# Minibinder design against a bacterial ester cyclase

The target was a bacterial ester cyclase, possibly a single domain of a larger protein. Its site combined an exposed strand edge, adjacent helices and a nearby loop.

Target sequence: MDNKMIVQRLVDEVINGRQLDVLDELCTPALAPKLRLAFMQFLEAFGDWRQTVVELVAEADTVVARFRCEGTQTGDWLGLPATGRRMRIDEVYFFRIENGRIVRLWGLEDTWTRRRQLAGEDARLGELGSLS

Starting 63-residue binder: LEEFVKNLVHSYLGVDADDDNVDVVVDYDDDDDVVTITVYLGPNSPPVTFKLSKGILEITIDQ

No binder here was made or tested; structures and outcomes alike were computed.

In the starting model, the binder's fourth strand lay alongside the target's strand, with binder Leu57, Ile59 and Ile61 hydrogen-bonded through the backbone to target Glu109, Gly107 and Leu105. The binder's first helix rested against the target loop carrying Trp77 and Leu78. Every mutation below was in the binder, and each variant was compared with the baseline, the best design up to that point.

## Helix 1 and its surroundings

Consider Phe4→Leu, Ser11→Phe and Ser45→Val, which together tended to worsen predicted binding. Phe11 reached target Gln41, Phe42 and Ala45, but gave up the serine's hydrogen bond to the backbone of target Leu78. Leu4 lost touch with target Leu131, and Val45 could not hydrogen-bond to target Lys34. The added hydrophobic contact apparently did not repay these losses, though no single mutation could be blamed.

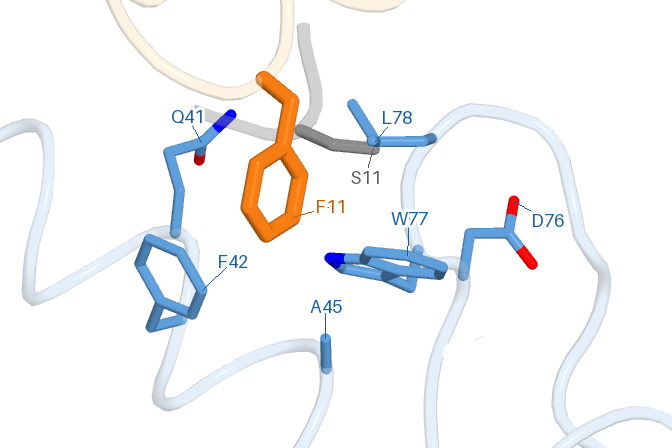
Ser11→Phe near target Gln41, Phe42, Ala45, Trp77 and Leu78, with the old side chain gray, the new one orange and target residues blue. Here and below, any dashes link polar atoms that lie close in one sampled model; some don't hold up in repeat predictions, and the text doesn't count them.

The Leu13→Phe, Ile59→Trp variant was expected to bind more weakly than the baseline. It had no reliable bound structure. Leu13 had only grazed target Leu37, Ala38 and Gln41, while Ile59 had sat within the strand pairing, against target Glu109. Larger aromatic side chains may have crowded that space. The starting design remained the baseline.

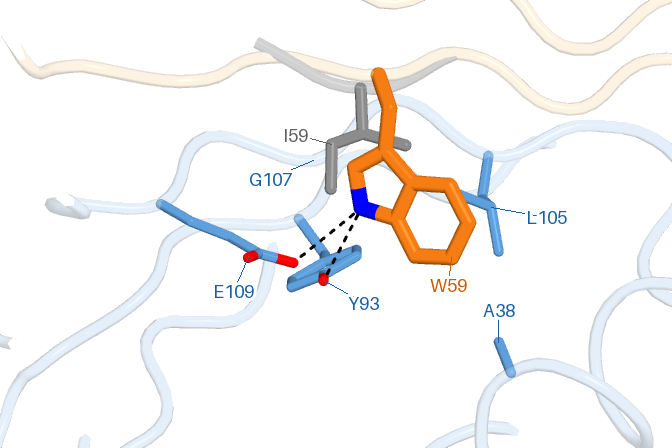
Ile59→Trp with target Ala38, Tyr93, Leu105, Gly107 and Glu109.

After Lys6→Arg and Ala17→Pro, the binder was predicted to bind more tightly, and this became the baseline. Neither position, one in helix 1 and the other in a loop, touched the target consistently before or after, so contacts did not explain the gain. Proline restricts backbone motion and might have steadied the binder's fold.

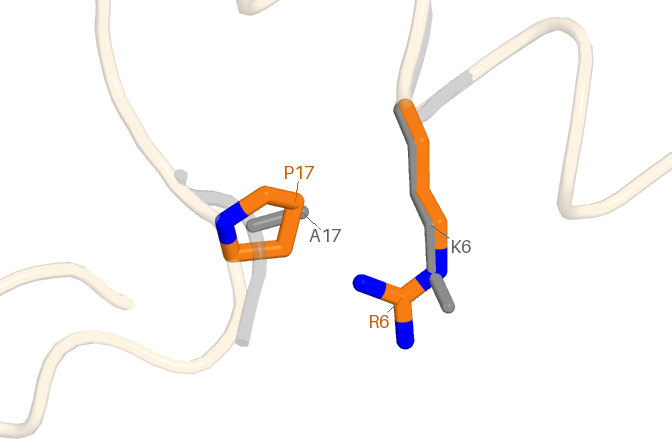
Lys6→Arg and Ala17→Pro, with no target residue close enough to be drawn.

## Strand 4 and the loop beside target Lys34

Variant Leu8→Phe, Glu58→Ile behaved in the models as a binder equivalent to the baseline, and was not kept. Phe8, in helix 1, made fuller contact with target Leu78. Ile58, in strand 4, still leaned on target Trp106, but lost the glutamate's hydrogen bond to it and the contact with target Leu108. Binder Tyr12 also lost its hydrogen bond to target Glu109. Gains and losses may have cancelled.

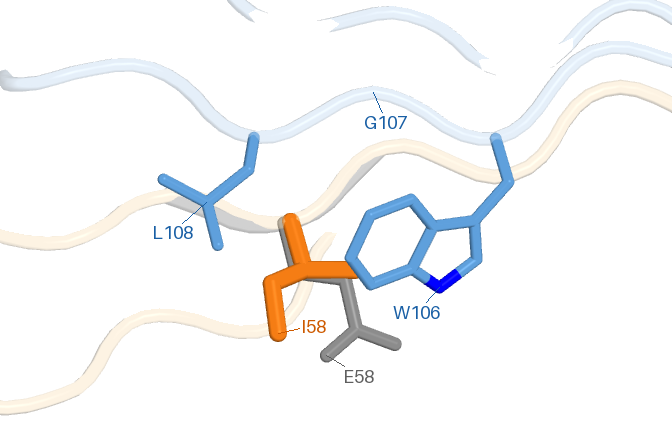
Glu58→Ile beside target Trp106, Gly107 and Leu108.

Consider next Asn7→Leu, Ser45→Val and Pro46→Gly, which lowered predicted affinity. Leu7 met target Leu78 and Gly79 as the asparagine had, and Gly46 preserved the backbone hydrogen bond to target Lys34. Val45 offered that lysine only nonpolar contact in place of a hydrogen bond. That exchange, or a loop loosened by glycine, could have been the cost.

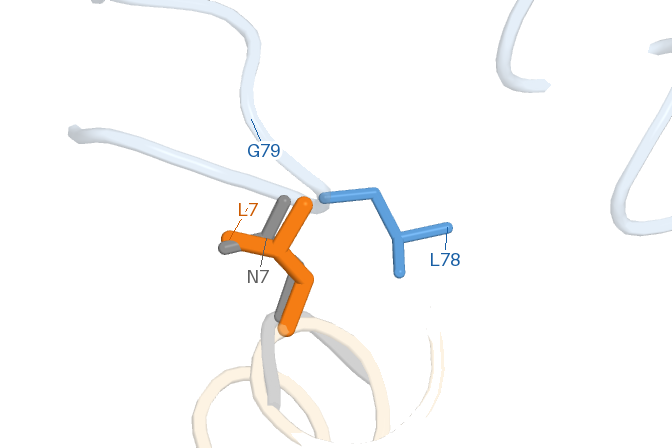
Asn7→Leu beside target Leu78 and Gly79.

The Pro46→Asp, Ile61→Phe variant was predicted to show weaker binding than the baseline. Asp46 kept the backbone bond to target Lys34. Ile61 had nestled among target Leu31, Lys34, Leu35 and Leu105; the phenylalanine left Leu31 and reached Ala38 instead. Further along the strand, binder Glu58 lost its hold on target Trp106. The larger ring may have disturbed the strand's seating, although the loss of proline could also have contributed.

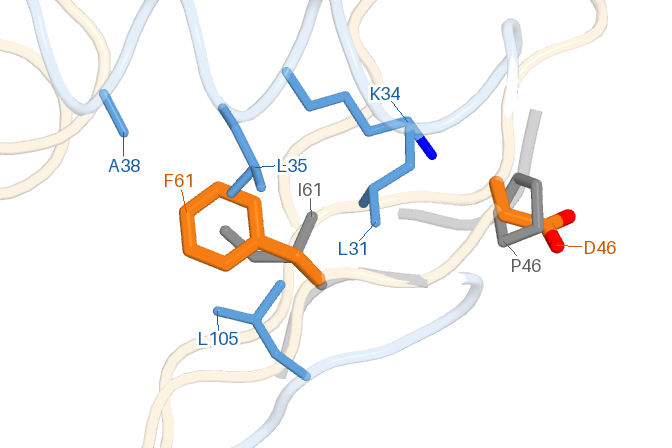
Ile61→Phe and Pro46→Asp with target Leu31, Lys34, Leu35, Ala38 and Leu105.

After Leu8→Phe and Ser45→Asp, the binder was expected to bind about as before. Phe8 again settled against target Leu78, and Asp45 turned the hydrogen bond with target Lys34 into a salt bridge. Meanwhile, binder Tyr12 lost its bond to target Glu109, and binder Ile61 parted from target Leu35. Complementary charge brought no net benefit, perhaps because exposed salt bridges compete with water.

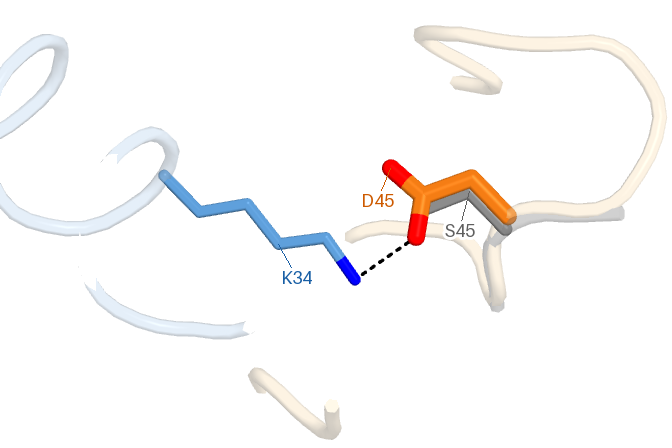
Ser45→Asp beside target Lys34.

Variant Ser45→Asp, Glu58→Ile also behaved like the baseline in predicted binding, and was set aside. This time Asp45 only brushed target Lys34, suggesting that the salt bridge was not dependable. Ile58 covered both target Trp106 and Leu108, and the glutamate's hydrogen bond again seemed dispensable.

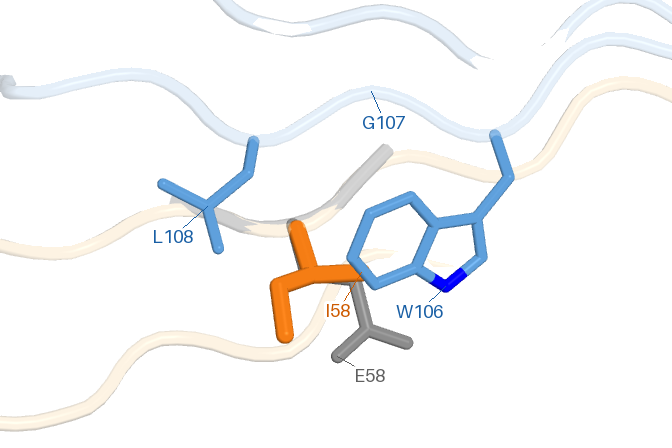
Glu58→Ile against target Trp106, Gly107 and Leu108.

## Binder positions 12 and 58

Consider Tyr12→Phe with Gln63→Ile, which sharply worsened predicted binding. No trustworthy complex emerged. Tyr12 had lain against target Trp77 and Leu78 while hydrogen-bonding to Glu109 and Arg114, and phenylalanine lacks the hydroxyl for those bonds. At the binder's C terminus, isoleucine likewise could not replace the glutamine's hydrogen bond to target Thr28. Either loss of polarity might have been responsible.

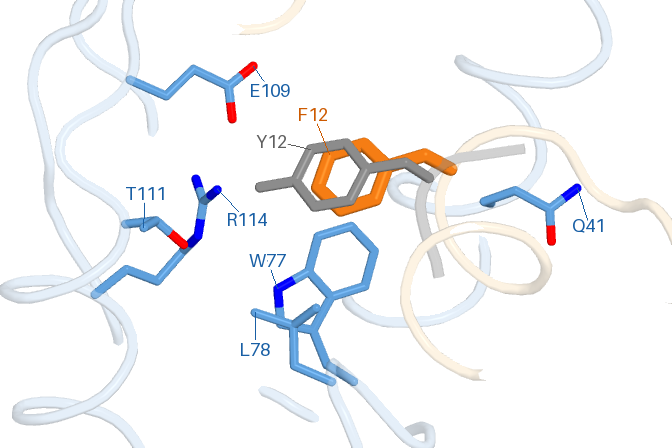
Tyr12→Phe laid onto the earlier design's pose, with target Gln41, Trp77, Leu78, Glu109, Thr111 and Arg114.

The Tyr12→Ile, Glu58→Asp variant was expected to bind far more weakly than the baseline. Its placement on the target was uncertain. Ile12 had neither the reach nor the polar tip to engage target Glu109. Asp58, shorter than glutamate and poorly suited to strands, would presumably have covered less of target Trp106 and Leu108.

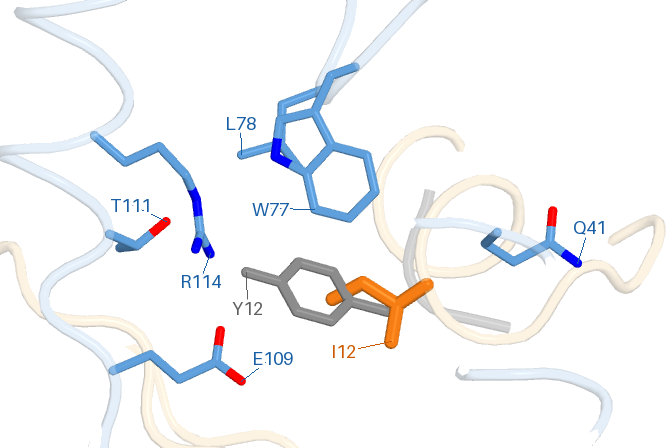
Tyr12→Ile laid onto the earlier design's pose, near target Trp77, Leu78, Glu109 and Arg114.

After Asp32→Asn, Thr49→Ile and Glu58→Ile, the binder was predicted to bind more tightly, and all of these mutations were carried forward. Asn32, in a loop, and Ile49, in strand 3, stayed clear of the target like their predecessors. Ile58 rested on target Trp106 and Leu108, and binder Gly55 gained a backbone hydrogen bond to target Thr111. Isoleucine suits both a strand and a hydrophobic surface, but Ile58 had appeared in neutral variants too. The gain may therefore have depended on the other mutations acting through the binder's fold or charge.

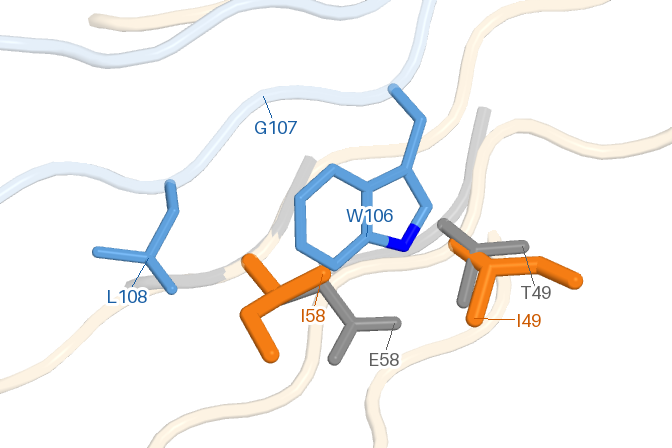
Glu58→Ile and Thr49→Ile, with target Trp106, Gly107 and Leu108.

## The C-terminal end of strand 4

Variant Asn7→Gln, Leu13→Arg, Ile61→Asp behaved as a severely compromised binder in the predictions. Without a credible bound model, only the old contacts offered clues. Asp61 would have put a negative charge among the target leucines that had surrounded Ile61, and Arg13 a positive one near target Leu37 and Ala38. Burying charge is costly, so these seemed likelier causes than the mild change beside target Leu78 and Gly79 at binder position 7.

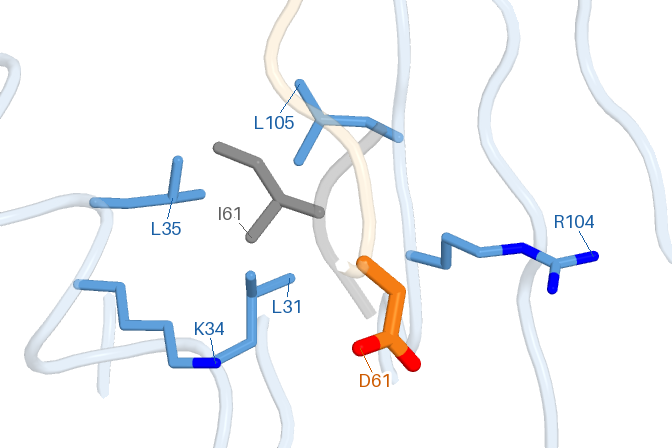
Ile61→Asp among target Leu31, Lys34, Leu35, Arg104 and Leu105.

Consider Ile61→Pro with Gln63→Arg, which greatly reduced predicted affinity. The binder found no convincing position on the target. Proline lacks the backbone amide hydrogen used in strand pairing, so it probably disrupted the link to target Leu105. Arg63 also replaced the glutamine that had bonded to target Thr28 and lain against Val103.

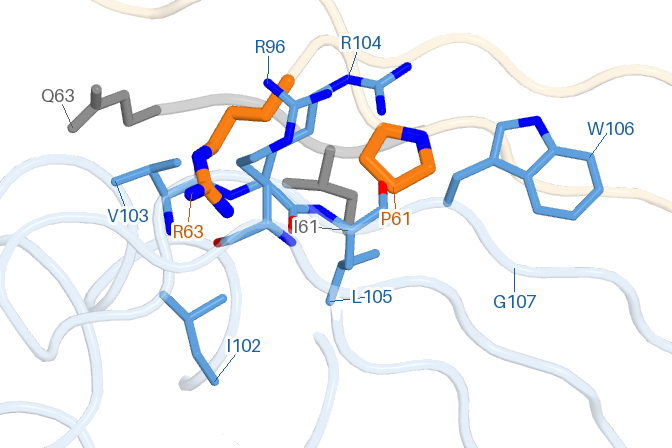
Ile61→Pro and Gln63→Arg laid onto the earlier design's pose, with target Arg96 and Ile102 through Gly107.

The Gly14→Lys, Thr60→Phe variant was predicted to bind much more weakly than the baseline. It too gave no dependable complex. Gly14 had only skimmed target Gln41, and Thr60 target Arg104, Leu105 and Trp106, so those contacts explained little. The loop after helix 1 may have needed glycine's backbone freedom, or the phenylalanine may have crowded the strand pairing.

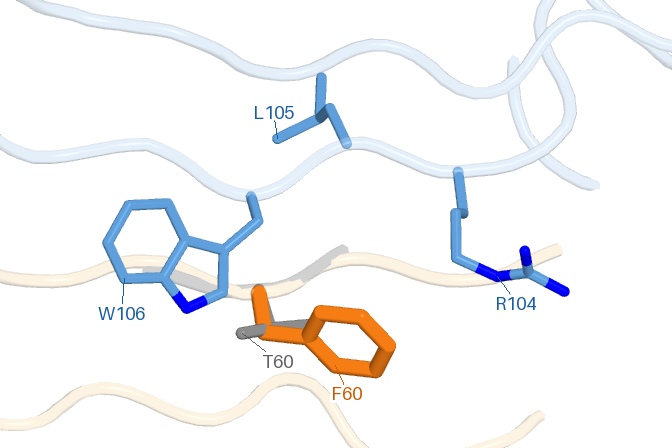
Thr60→Phe beside target Arg104, Leu105 and Trp106.

After Asn7→Tyr, Ile61→Leu and Asp62→Ile, the binder was expected to bind far more loosely. Its binding mode was unresolved. Ile62 could not maintain the aspartate's salt bridge with target Arg104, Tyr7 added bulk where asparagine had met target Leu78 and Gly79, and Leu61 changed the branching of a closely fitted side chain. Their effects could not be separated, so leucine itself was not ruled out.

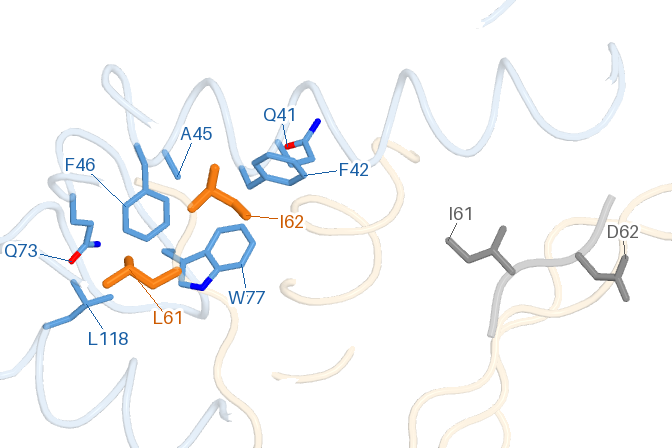
Ile61→Leu and Asp62→Ile laid onto the earlier design's pose, with target Gln41, Phe42, Ala45, Phe46, Gln73, Trp77 and Leu118.

## Helix 1 and the binder's loops

Variant Tyr12→Arg, Lys54→Arg behaved as an improved binder in the models, and became the baseline. Arg12 kept contact with target Trp77, let go of Leu78, and replaced the tyrosine's hydrogen bond to target Glu109 with a salt bridge. It also sat close to the like charge of target Arg114. Position 54, in a loop, had no lasting target contact either way. The salt bridge was thus the most plausible source of the gain, though it was not isolated. A preference for a long, polar-tipped side chain would also fit the Phe12 and Ile12 results.

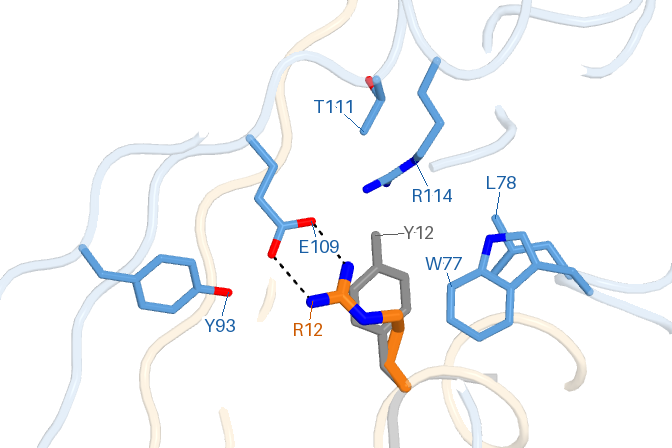
Tyr12→Arg with target Trp77, Leu78, Tyr93, Glu109, Thr111 and Arg114.

Consider His10→Ser with Leu41→Phe, which left predicted binding about the same and was not adopted. Ser10, like the histidine, only grazed target Gln41. Binder Phe41 lost the leucine's contact with target Lys34, while binder Pro46 and Ser11 gained backbone hydrogen bonds to target Lys34 and Trp77, respectively. These peripheral changes may have offset one another.

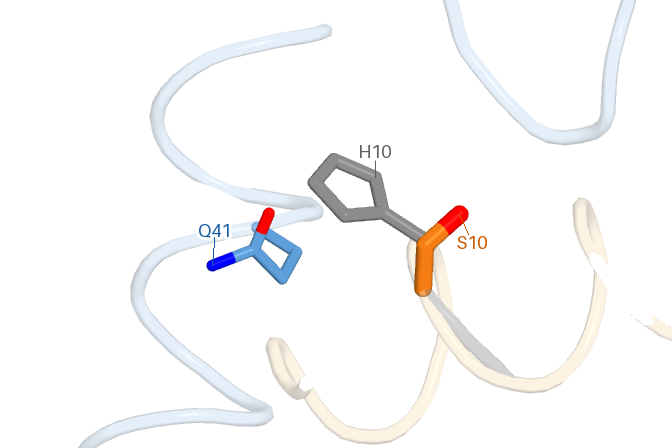
His10→Ser near target Gln41.

The Val15→Thr, Leu41→Val, Ile58→Met variant was expected to show far weaker binding than the baseline. No reliable docked structure was obtained. Binder Val15 had lightly touched target Leu37, binder Leu41 had met target Lys34, and Ile58 had covered target Trp106 and Leu108. Methionine is more flexible than isoleucine, but flexible glutamate had been tolerated there, so the loop mutations may have mattered as much. The old contacts did not account for so large a drop.

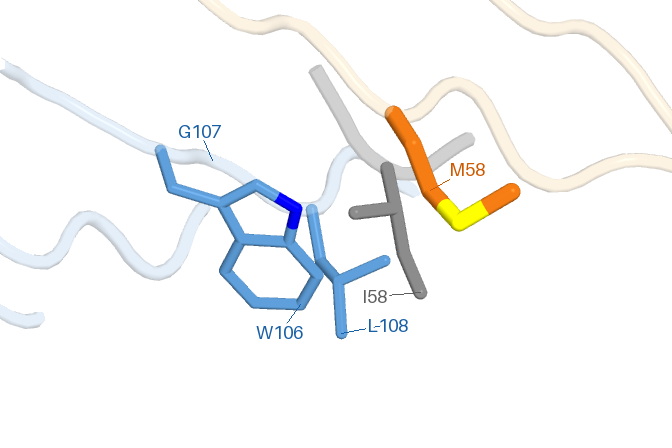
Ile58→Met beside target Trp106, Gly107 and Leu108.

## What this target wants

The best design carried Lys6→Arg, Tyr12→Arg, Ala17→Pro, Asp32→Asn, Thr49→Ile, Lys54→Arg and Glu58→Ile. It was predicted to bind far better than the starting design, with a confidently modelled interface.

Final binder sequence: LEEFVRNLVHSRLGVDPDDDNVDVVVDYDDDNDVVTITVYLGPNSPPVIFKLSRGILIITIDQ

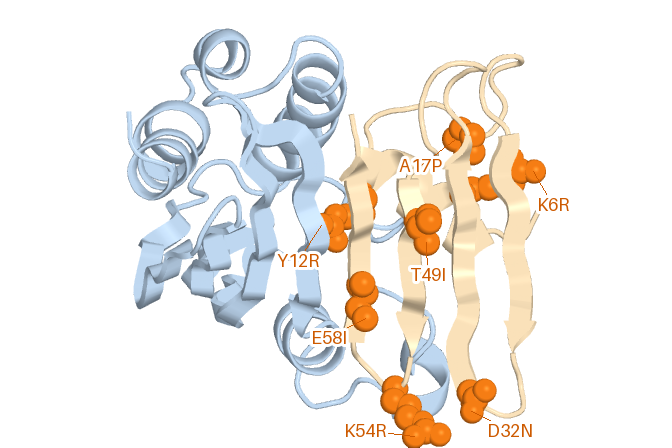
The final complex, with the target pale blue, the binder pale orange and side chains that differ from the start as orange spheres.

The predictions favored an unbroken strand pairing, from binder Gly55 at target Thr111 and Trp112, through Leu57, Ile59 and Ile61, to Gln63 at target Val103. Isoleucine suited binder positions 59 and 61, and every variant replacing either fared worse, though always with other mutations present. At binder position 58, isoleucine or glutamate could cover target Trp106 and Leu108.

They also favored polar partners around that strand: binder Asp62 for target Arg104, binder Gln63 for target Thr28, and serine or aspartate rather than valine at binder position 45, near target Lys34. In helix 1, they favored Ser11 bonding to the backbone of target Leu78, and a long, polar-tipped residue at position 12, preferably arginine, reaching target Glu109.

The changes to avoid, on the same computed evidence, were large aromatics at binder positions 59 to 61, charge or proline at 61, and nonpolar replacements at 12, 62 or 63. Extra contact alone did not ensure better predicted binding, and every improved variant included mutations away from the interface, suggesting that the binder's own fold mattered too.